User: The site on this NUDIX hydrolase from Rhodobacterales mixes nonpolar side chains with charged groups and exposed backbone. How can a 63-residue minibinder cover the greasy parts while satisfying the polar ones?

Target sequence: MTAPFVKQLPISVRADNKSDVRTQFAALCYRVKSGKIEVLLITSRGTGRWIVPKGWPMDGQTPAQSAMQEAWEEAGVVGKAYDRCLGLYSYTKVIAPKAGLPCVAMVYPVAVKSLQSDYPEAGERRRKWFSQKKAAQMLQEPELARIVRDFDPKMLR

Starting binder: MTKEEAAEKIARILLREAKNVLGQFPGLPEESRKQITEAFLLFIRSIFKEYGLSEEKFKKAVQ

Predicted complex (target, then binder):
Amino acid sequence: MTAPFVKQLPISVRADNKSDVRTQFAALCYRVKSGKIEVLLITSRGTGRWIVPKGWPMDGQTPAQSAMQEAWEEAGVVGKAYDRCLGLYSYTKVIAPKAGLPCVAMVYPVAVKSLQSDYPEAGERRRKWFSQKKAAQMLQEPELARIVRDFDPKMLR
Amino acid sequence: MTKEEAAEKIARILLREAKNVLGQFPGLPEESRKQITEAFLLFIRSIFKEYGLSEEKFKKAVQ
Repeated sequence: MTAPFVKQLPISVRADNKSDVRTQFAALCYRVKSGKIEVLLITSRGTGRWIVPKGWPMDGQTPAQSAMQEAWEEAGVVGKAYDRCLGLYSYTKVIAPKAGLPCVAMVYPVAVKSLQSDYPEAGERRRKWFSQKKAAQMLQEPELARIVRDFDPKMLR
Repeated sequence: MTKEEAAEKIARILLREAKNVLGQFPGLPEESRKQITEAFLLFIRSIFKEYGLSEEKFKKAVQ
């Protein structure tokens, strides 16, 4: 029996001639506790579903640095981002009534050293450690769930 | 639009976006650039798989 999994529909794009896919940078925030991988998730605004920190690129930052910045702003993470893209996942960003922007996010690992209680989005989102298996089950994006399920920090060596 | 035509359009859009991302970060090490390209290709492959399209059709779409 596979674990329950809420499957997001495949990415879709409008039929028009314009590219409307935009790229964000996401952080897989992890720690190793008693030999086990744990993953920090945060709640989305609005629906309150469990997600990973993510955001748009910032001037003068690499993709890994952008992911690290979002981990700080959205989850209060102090740690180390690795310049190793773990993969992509897709989601639709709501931009107007009945309109969404198809987005992809590139996922970068962030080794968490500590969590601060005073950070930019403190009080606006919940954050919680999950076992690796449970984190994958909580995520609605199938590609992201697979990235989390398959992640092993040894691949960063 | 058929599923195959939709997947091919998605592939073209994603390959263009991969190029845009690489152009946005011109100072990245070659290994990092290669990993970004590979990440986009693997994502496109997963879309073809989800759409029930063969590996051959994926390879043709991304040449």

Advisor: We can compare each variant with the parent sequence, the best design up to that point. All structures and effects on binding here are computed, not measured.

User: Will F to W at position 25, L to Y at 28, P to L at 29 and F to Y at 43 let the binder engage the target more strongly?

Advisor: No, much less strongly, by prediction. In the parent sequence, binder F25 and L28 rest on target T62 and P63, and binder F43 covers the strand around target L88. The variant has no reliable placement, so contacts cannot identify a culprit.

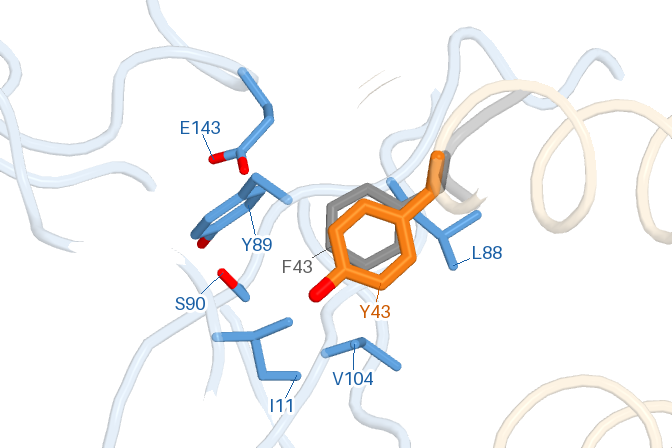
F to Y at position 43 on the parent pose, near target L88, Y89 and V104, with the old side chain gray, the new orange and target residues blue. The close-ups each come from a single predicted structure, whose polar contacts are dashed; the description keeps to bonds found in a majority of the models.

User: Would K to Y at position 9, I to F at 36, F to Y at 43 and Y to M at 51 make the binder better?

Advisor: Probably not; it looks far worse in the model. The binder shifts, and although its F36 still meets target M106, positions 9, 43 and 51 lose their steady contacts, including a hydrogen bond to the backbone of target I11.

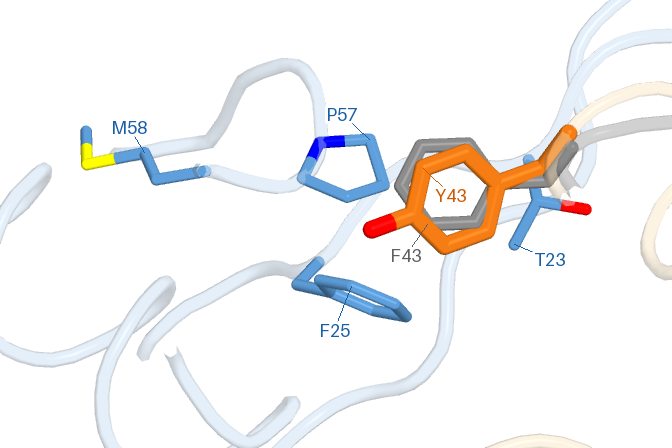
F to Y at position 43, with the old binder laid onto the new pose, near target T23, F25, P57 and M58.

User: Tighter or looser binding after E to R at position 17, V to P at 21, L to A at 28 and Q to L at 35?

Advisor: Much looser, as predicted, with no dependable pose. In the parent sequence, binder E17 hydrogen-bonds to target T23, and binder V21 lies against target T23 and M106. Reversing a charge and putting proline into a helix could both hurt.

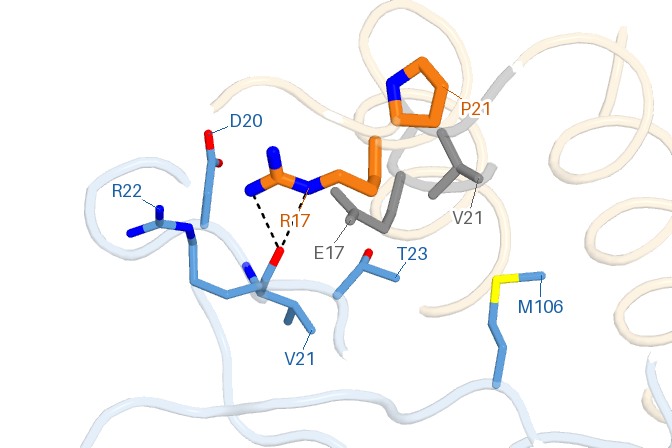
E to R at position 17 and V to P at 21, near target R22, T23 and M106.

User: Evaluate the effect of F to K at position 25 on affinity.

Advisor: Predicted affinity falls sharply, and the binder's placement becomes uncertain. Its original ring sits against target F25, Q61, T62 and P63. A flexible, charged lysine is probably a poor partner for the aromatic and proline rings there.

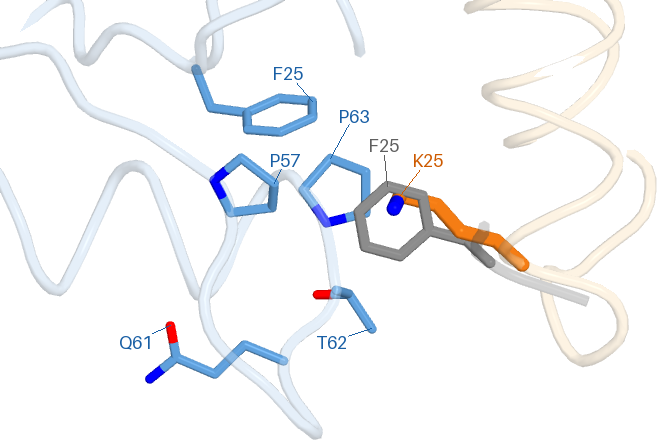
F to K at position 25 on the parent pose, near target F25, T62 and P63.

User: Would one anticipate weaker binding with I to L at position 10?

Advisor: No; better binding is predicted. Isoleucine touches target V13, while leucine reaches both I11 and V13, perhaps because it branches farther from the backbone. Binder Q35 also gains a hydrogen bond to the backbone of target C85. This variant becomes the parent sequence.

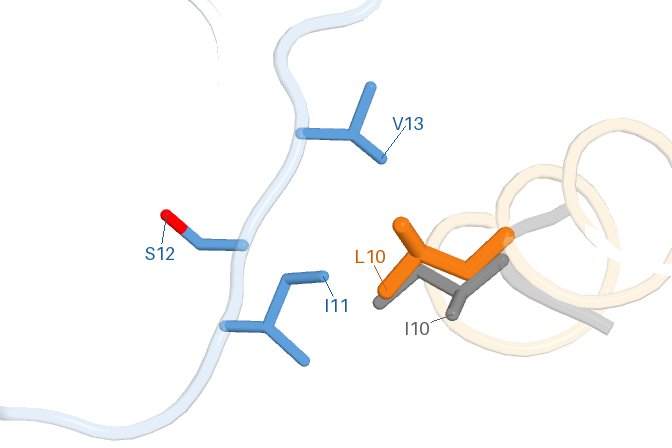
I to L at position 10, near target I11, S12 and V13.

User: Is the variant with I to N at position 13 going to bind worse?

Advisor: Yes, worse, according to the prediction. Isoleucine in this first-helix position packs against target V21, which asparagine only grazes, and the hydrogen bond to target C85 disappears. A polar amide seems ill suited to this greasy spot.

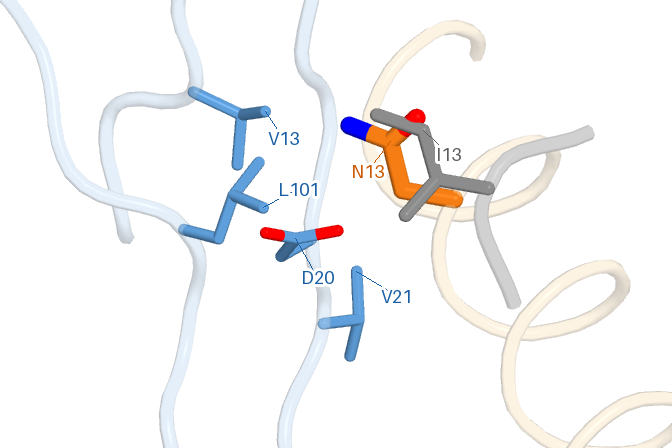
I to N at position 13, near target V13, D20 and V21.

User: Will A to E at position 6, L to I at 10, F to Y at 25 and F to W at 40 strengthen engagement?

Advisor: Yes, stronger binding is expected. Binder W40 keeps target L88 and M106 and adds V104, plausibly because its larger ring spans more of the sheet. Binder Y25 retains target F25, T62 and P63, binder I10 meets target I11, and binder E6 makes no lasting contact. No single edit can take the credit. All four carry forward into the parent sequence, undoing the earlier leucine.

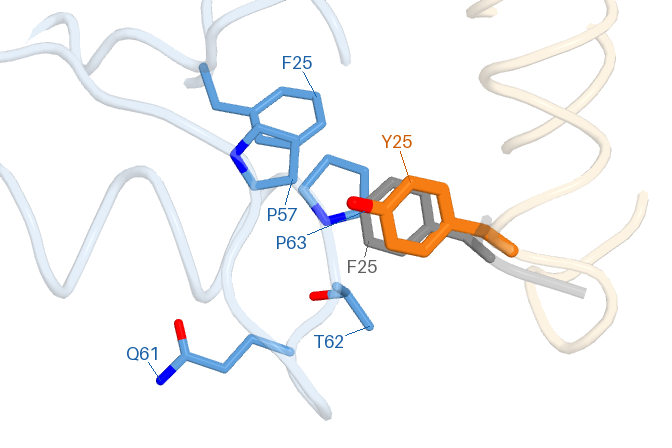
F to Y at position 25, near target F25, T62 and P63.

User: Would F to L at position 43 improve the binder?

Advisor: Probably not; its modelled binding is worse. From the second helix, leucine still reaches target L88, V104 and E143 but loses Y89 and S90. The breadth of the ring appears to matter beyond its hydrophobicity.

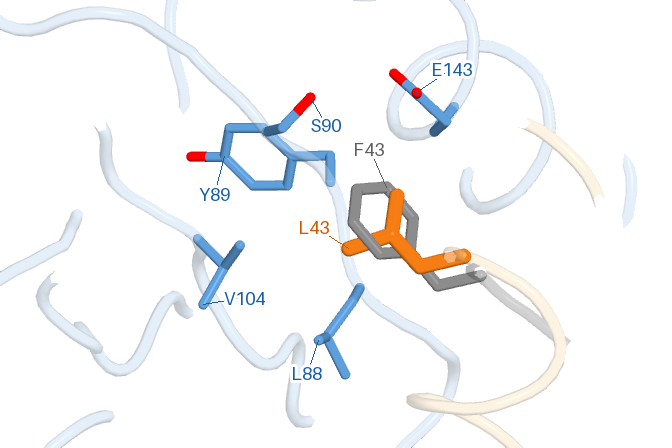
F to L at position 43, near target L88, Y89, S90 and V104.

User: Tighter or looser after K to H at position 9, I to M at 13, S to Y at 32 and I to F at 36?

Advisor: Looser, the prediction says. Position 9 trades hydrogen bonds to the backbone of target R14 and A15 for one to N17. Binder M13 loses target V13, and binder Y32 leans on target D83 without serine's hydrogen bond. The new contacts apparently fail to compensate.

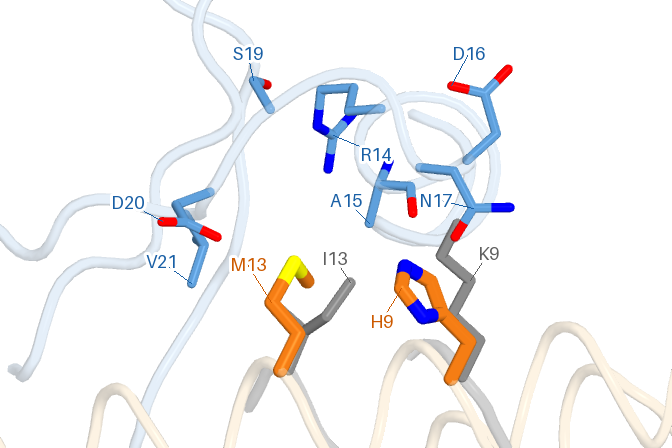
I to M at position 13 and K to H at 9, near target R14, A15, N17 and V21.

User: How do K to Y at position 9, R to S at 16, Q to W at 35 and I to W at 47 affect affinity?

Advisor: Computed affinity drops greatly, and no trustworthy pose emerges. In the parent sequence, binder K9 and R16 hydrogen-bond to the target's loop backbone, while positions 35 and 47 touch target R84 and I11. Lost bonds and added bulk are both possible causes.

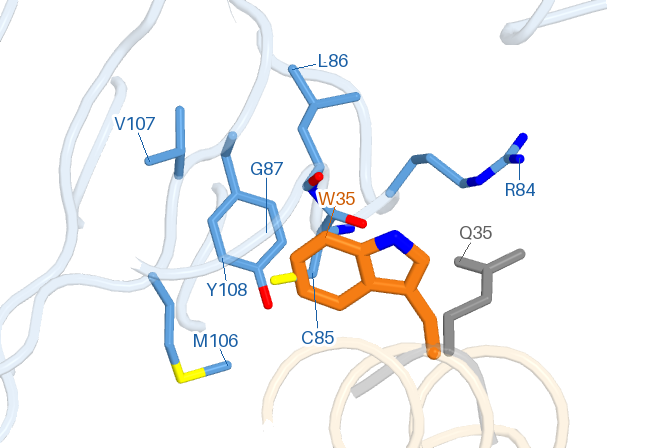
Q to W at position 35 on the parent pose, near target R84, C85 and M106.

User: Would one anticipate weaker binding from I to R at position 13, Y to F at 25, A to S at 39 and E to D at 50?

Advisor: Yes, far weaker binding is predicted, without a settled pose. Arginine replaces an isoleucine lying against target V13 and V21, where charge is probably unwelcome, though that edit is not isolated.

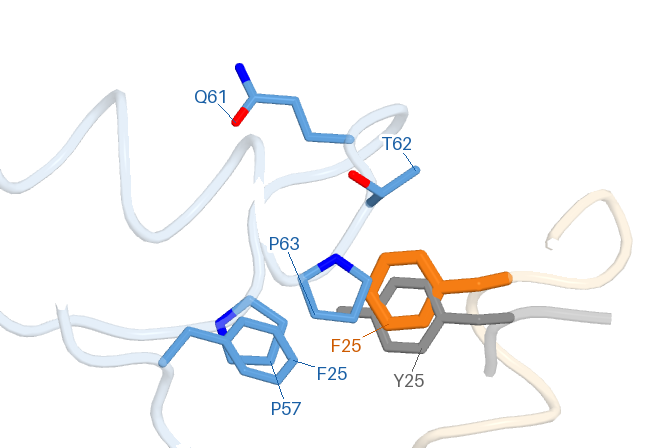
Y to F at position 25, near target F25, T62 and P63.

User: Is the variant with Q to T at position 35 going to bind worse?

Advisor: No, about equally in the model. The contact moves from target R84 to neighboring C85, suggesting a tolerant position. The parent sequence keeps glutamine.

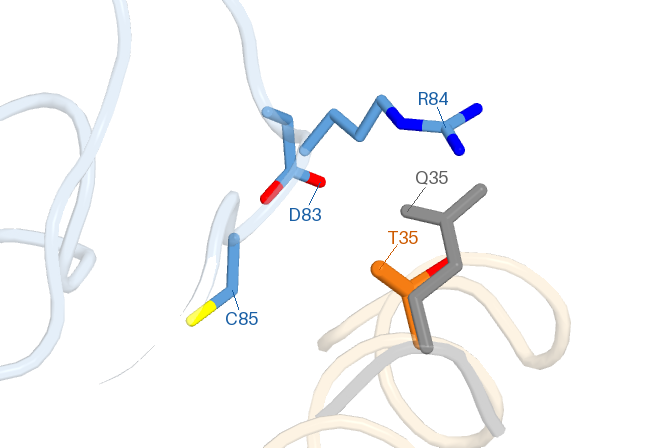
Q to T at position 35, near target D83, R84 and C85.

User: Will A to Q at position 18, P to S at 29, W to F at 40 and E to K at 50 let the binder engage more strongly?

Advisor: No, much weaker binding is expected. Binder K50 turns a like-charge approach to target E143 into a salt bridge, but binder F40 loses target V104. Positions 18 and 29 make little contact before or after. These changes do not clearly explain so large a drop.

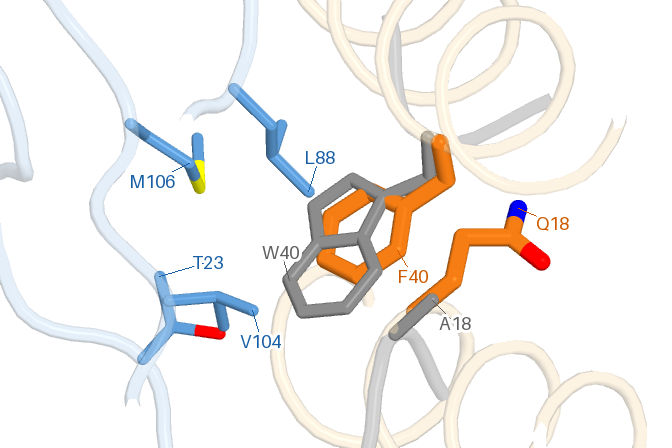
W to F at position 40 and A to Q at 18, near target T23, L88, V104 and M106.

User: Would R to T at position 16, Y to Q at 25, A to W at 39 and E to F at 50 make the binder better?

Advisor: Probably not; the prediction looks far worse. In a shifted pose, binder W39 gains contacts along target C85 to G87, and binder F50 with target L9 and P10. However, position 16 loses its hydrogen bond to target S19, and position 25 keeps only target P63. The added bulk may displace the binder.

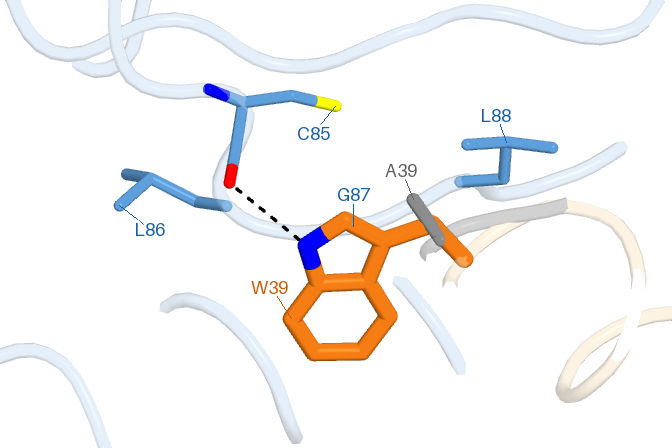
A to W at position 39, near target C85, L86, G87 and L88.

User: Tighter or looser after E to R at position 17 alone?

Advisor: Far looser by prediction, with no convincing placement. Glutamate accepts a hydrogen bond from target T23. Arginine's side chain is a donor, and its positive charge may also sit badly near target R22.

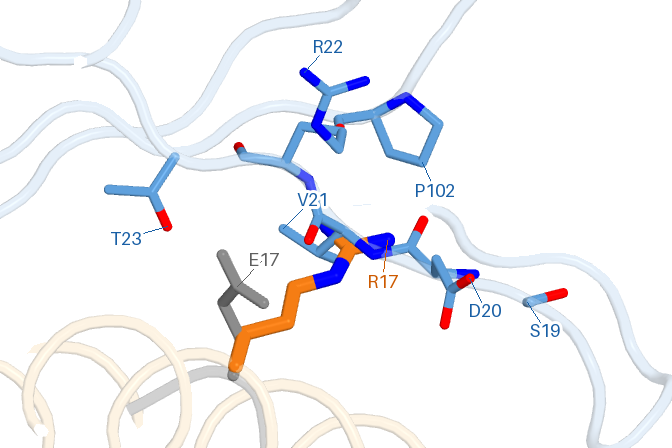
E to R at position 17 on the parent pose, near target D20, R22 and T23.

User: Evaluate the effect of Q to E at position 35 on affinity.

Advisor: There is no discernible effect on predicted affinity. Glutamate forms a salt bridge with target R84, while binder K9 loses its hydrogen bond to target A15. The two may cancel, or water may blunt the bridge's value. Glutamine stays.

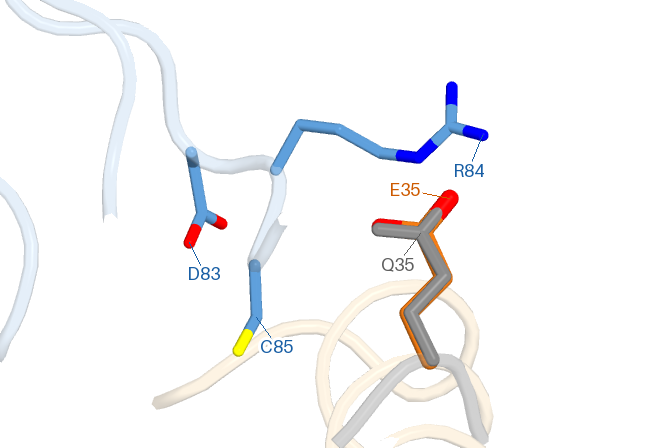
Q to E at position 35, near target D83, R84 and C85.

User: Would one anticipate weaker binding with I to V at position 13, P to V at 29, F to Q at 43 and E to Q at 50?

Advisor: Yes, weaker binding is expected. Binder V13 preserves isoleucine's contacts. Binder Q43 hydrogen-bonds to target E143 but gives up Y89, S90 and V104, a plausible cost given the leucine variant, although the other edits may contribute.

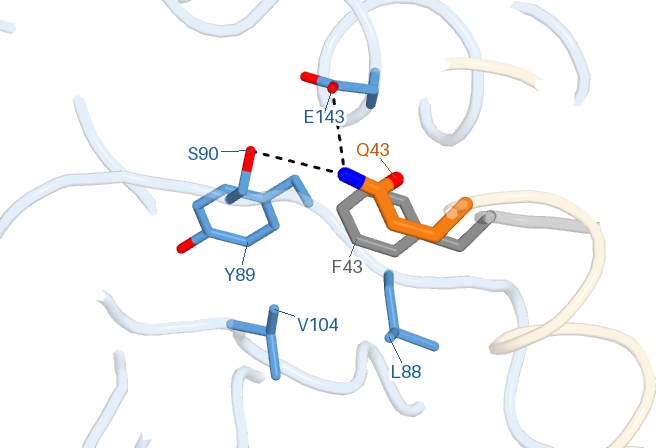
F to Q at position 43, near target L88, Y89, V104 and E143.

User: Is the variant with E to F at position 17, Y to S at 25, F to S at 43 and E to A at 50 going to bind worse?

Advisor: Yes, far worse in the prediction, which cannot place it reliably. It removes the binder's hydrogen-bond partner for target T23 and two well-packed rings, whose surfaces serine is probably too small to replace.

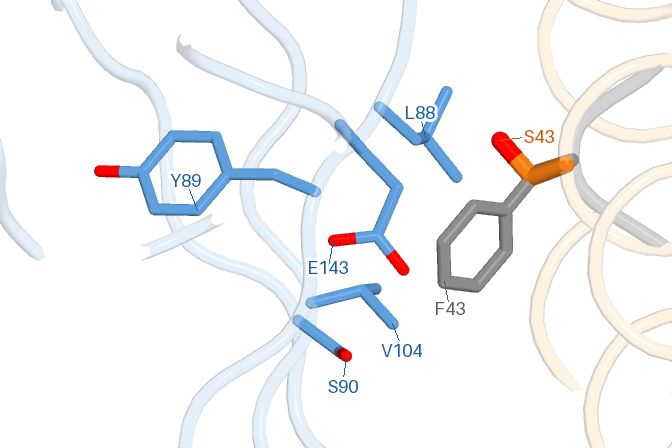
F to S at position 43 on the parent pose, near target L88, Y89 and V104.

User: Will K to R at position 9, V to I at 21, Y to M at 25 and W to F at 40 strengthen engagement?

Advisor: No, modelled binding is much weaker. The binder shifts: its R9 has no steady hold, its I21 and F40 lose target M106, and its M25 loses target T62. Fairly conservative edits can apparently disrupt the fit when combined.

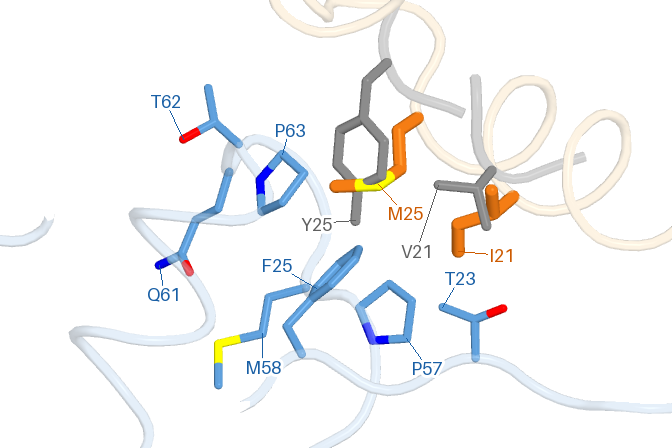
Y to M at position 25 and V to I at 21, near target T23, F25, T62 and P63.

User: Which design comes out best, and what does this target want?

Advisor: The best predicted binder improves on the start through A to E at position 6, F to Y at 25 and F to W at 40, taken together.

Final binder: MTKEEEAEKIARILLREAKNVLGQYPGLPEESRKQITEAWLLFIRSIFKEYGLSEEKFKKAVQ

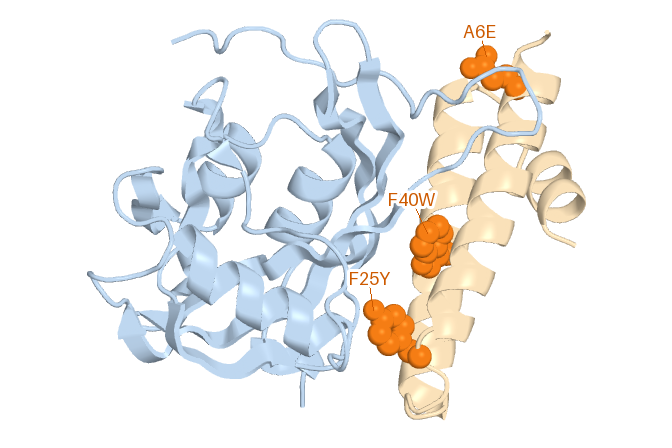
The whole final complex, with the target pale blue, the binder pale orange and side chains that differ from the start as orange spheres.

The predictions favor three aromatic anchors on the binder: Y25 against target F25, T62 and P63, W40 over target L88, V104 and M106, and F43 along target L88 to S90. The preference for Y25 and W40 over phenylalanine rests only on combined edits. They also favor aliphatic side chains at positions 10 and 13, facing target I11, V13 and V21, and glutamate at 17 for target T23. Binder K9 and R16 add hydrogen bonds to the target's backbone, though neither is tested alone, while position 35 accepts glutamine, threonine or glutamate.

They disfavor positive charge at 17 or 25, a polar residue at 13 and loss of the ring at 43. Extra salt bridges or bulk bring no predicted gain in variants that also give up existing contacts.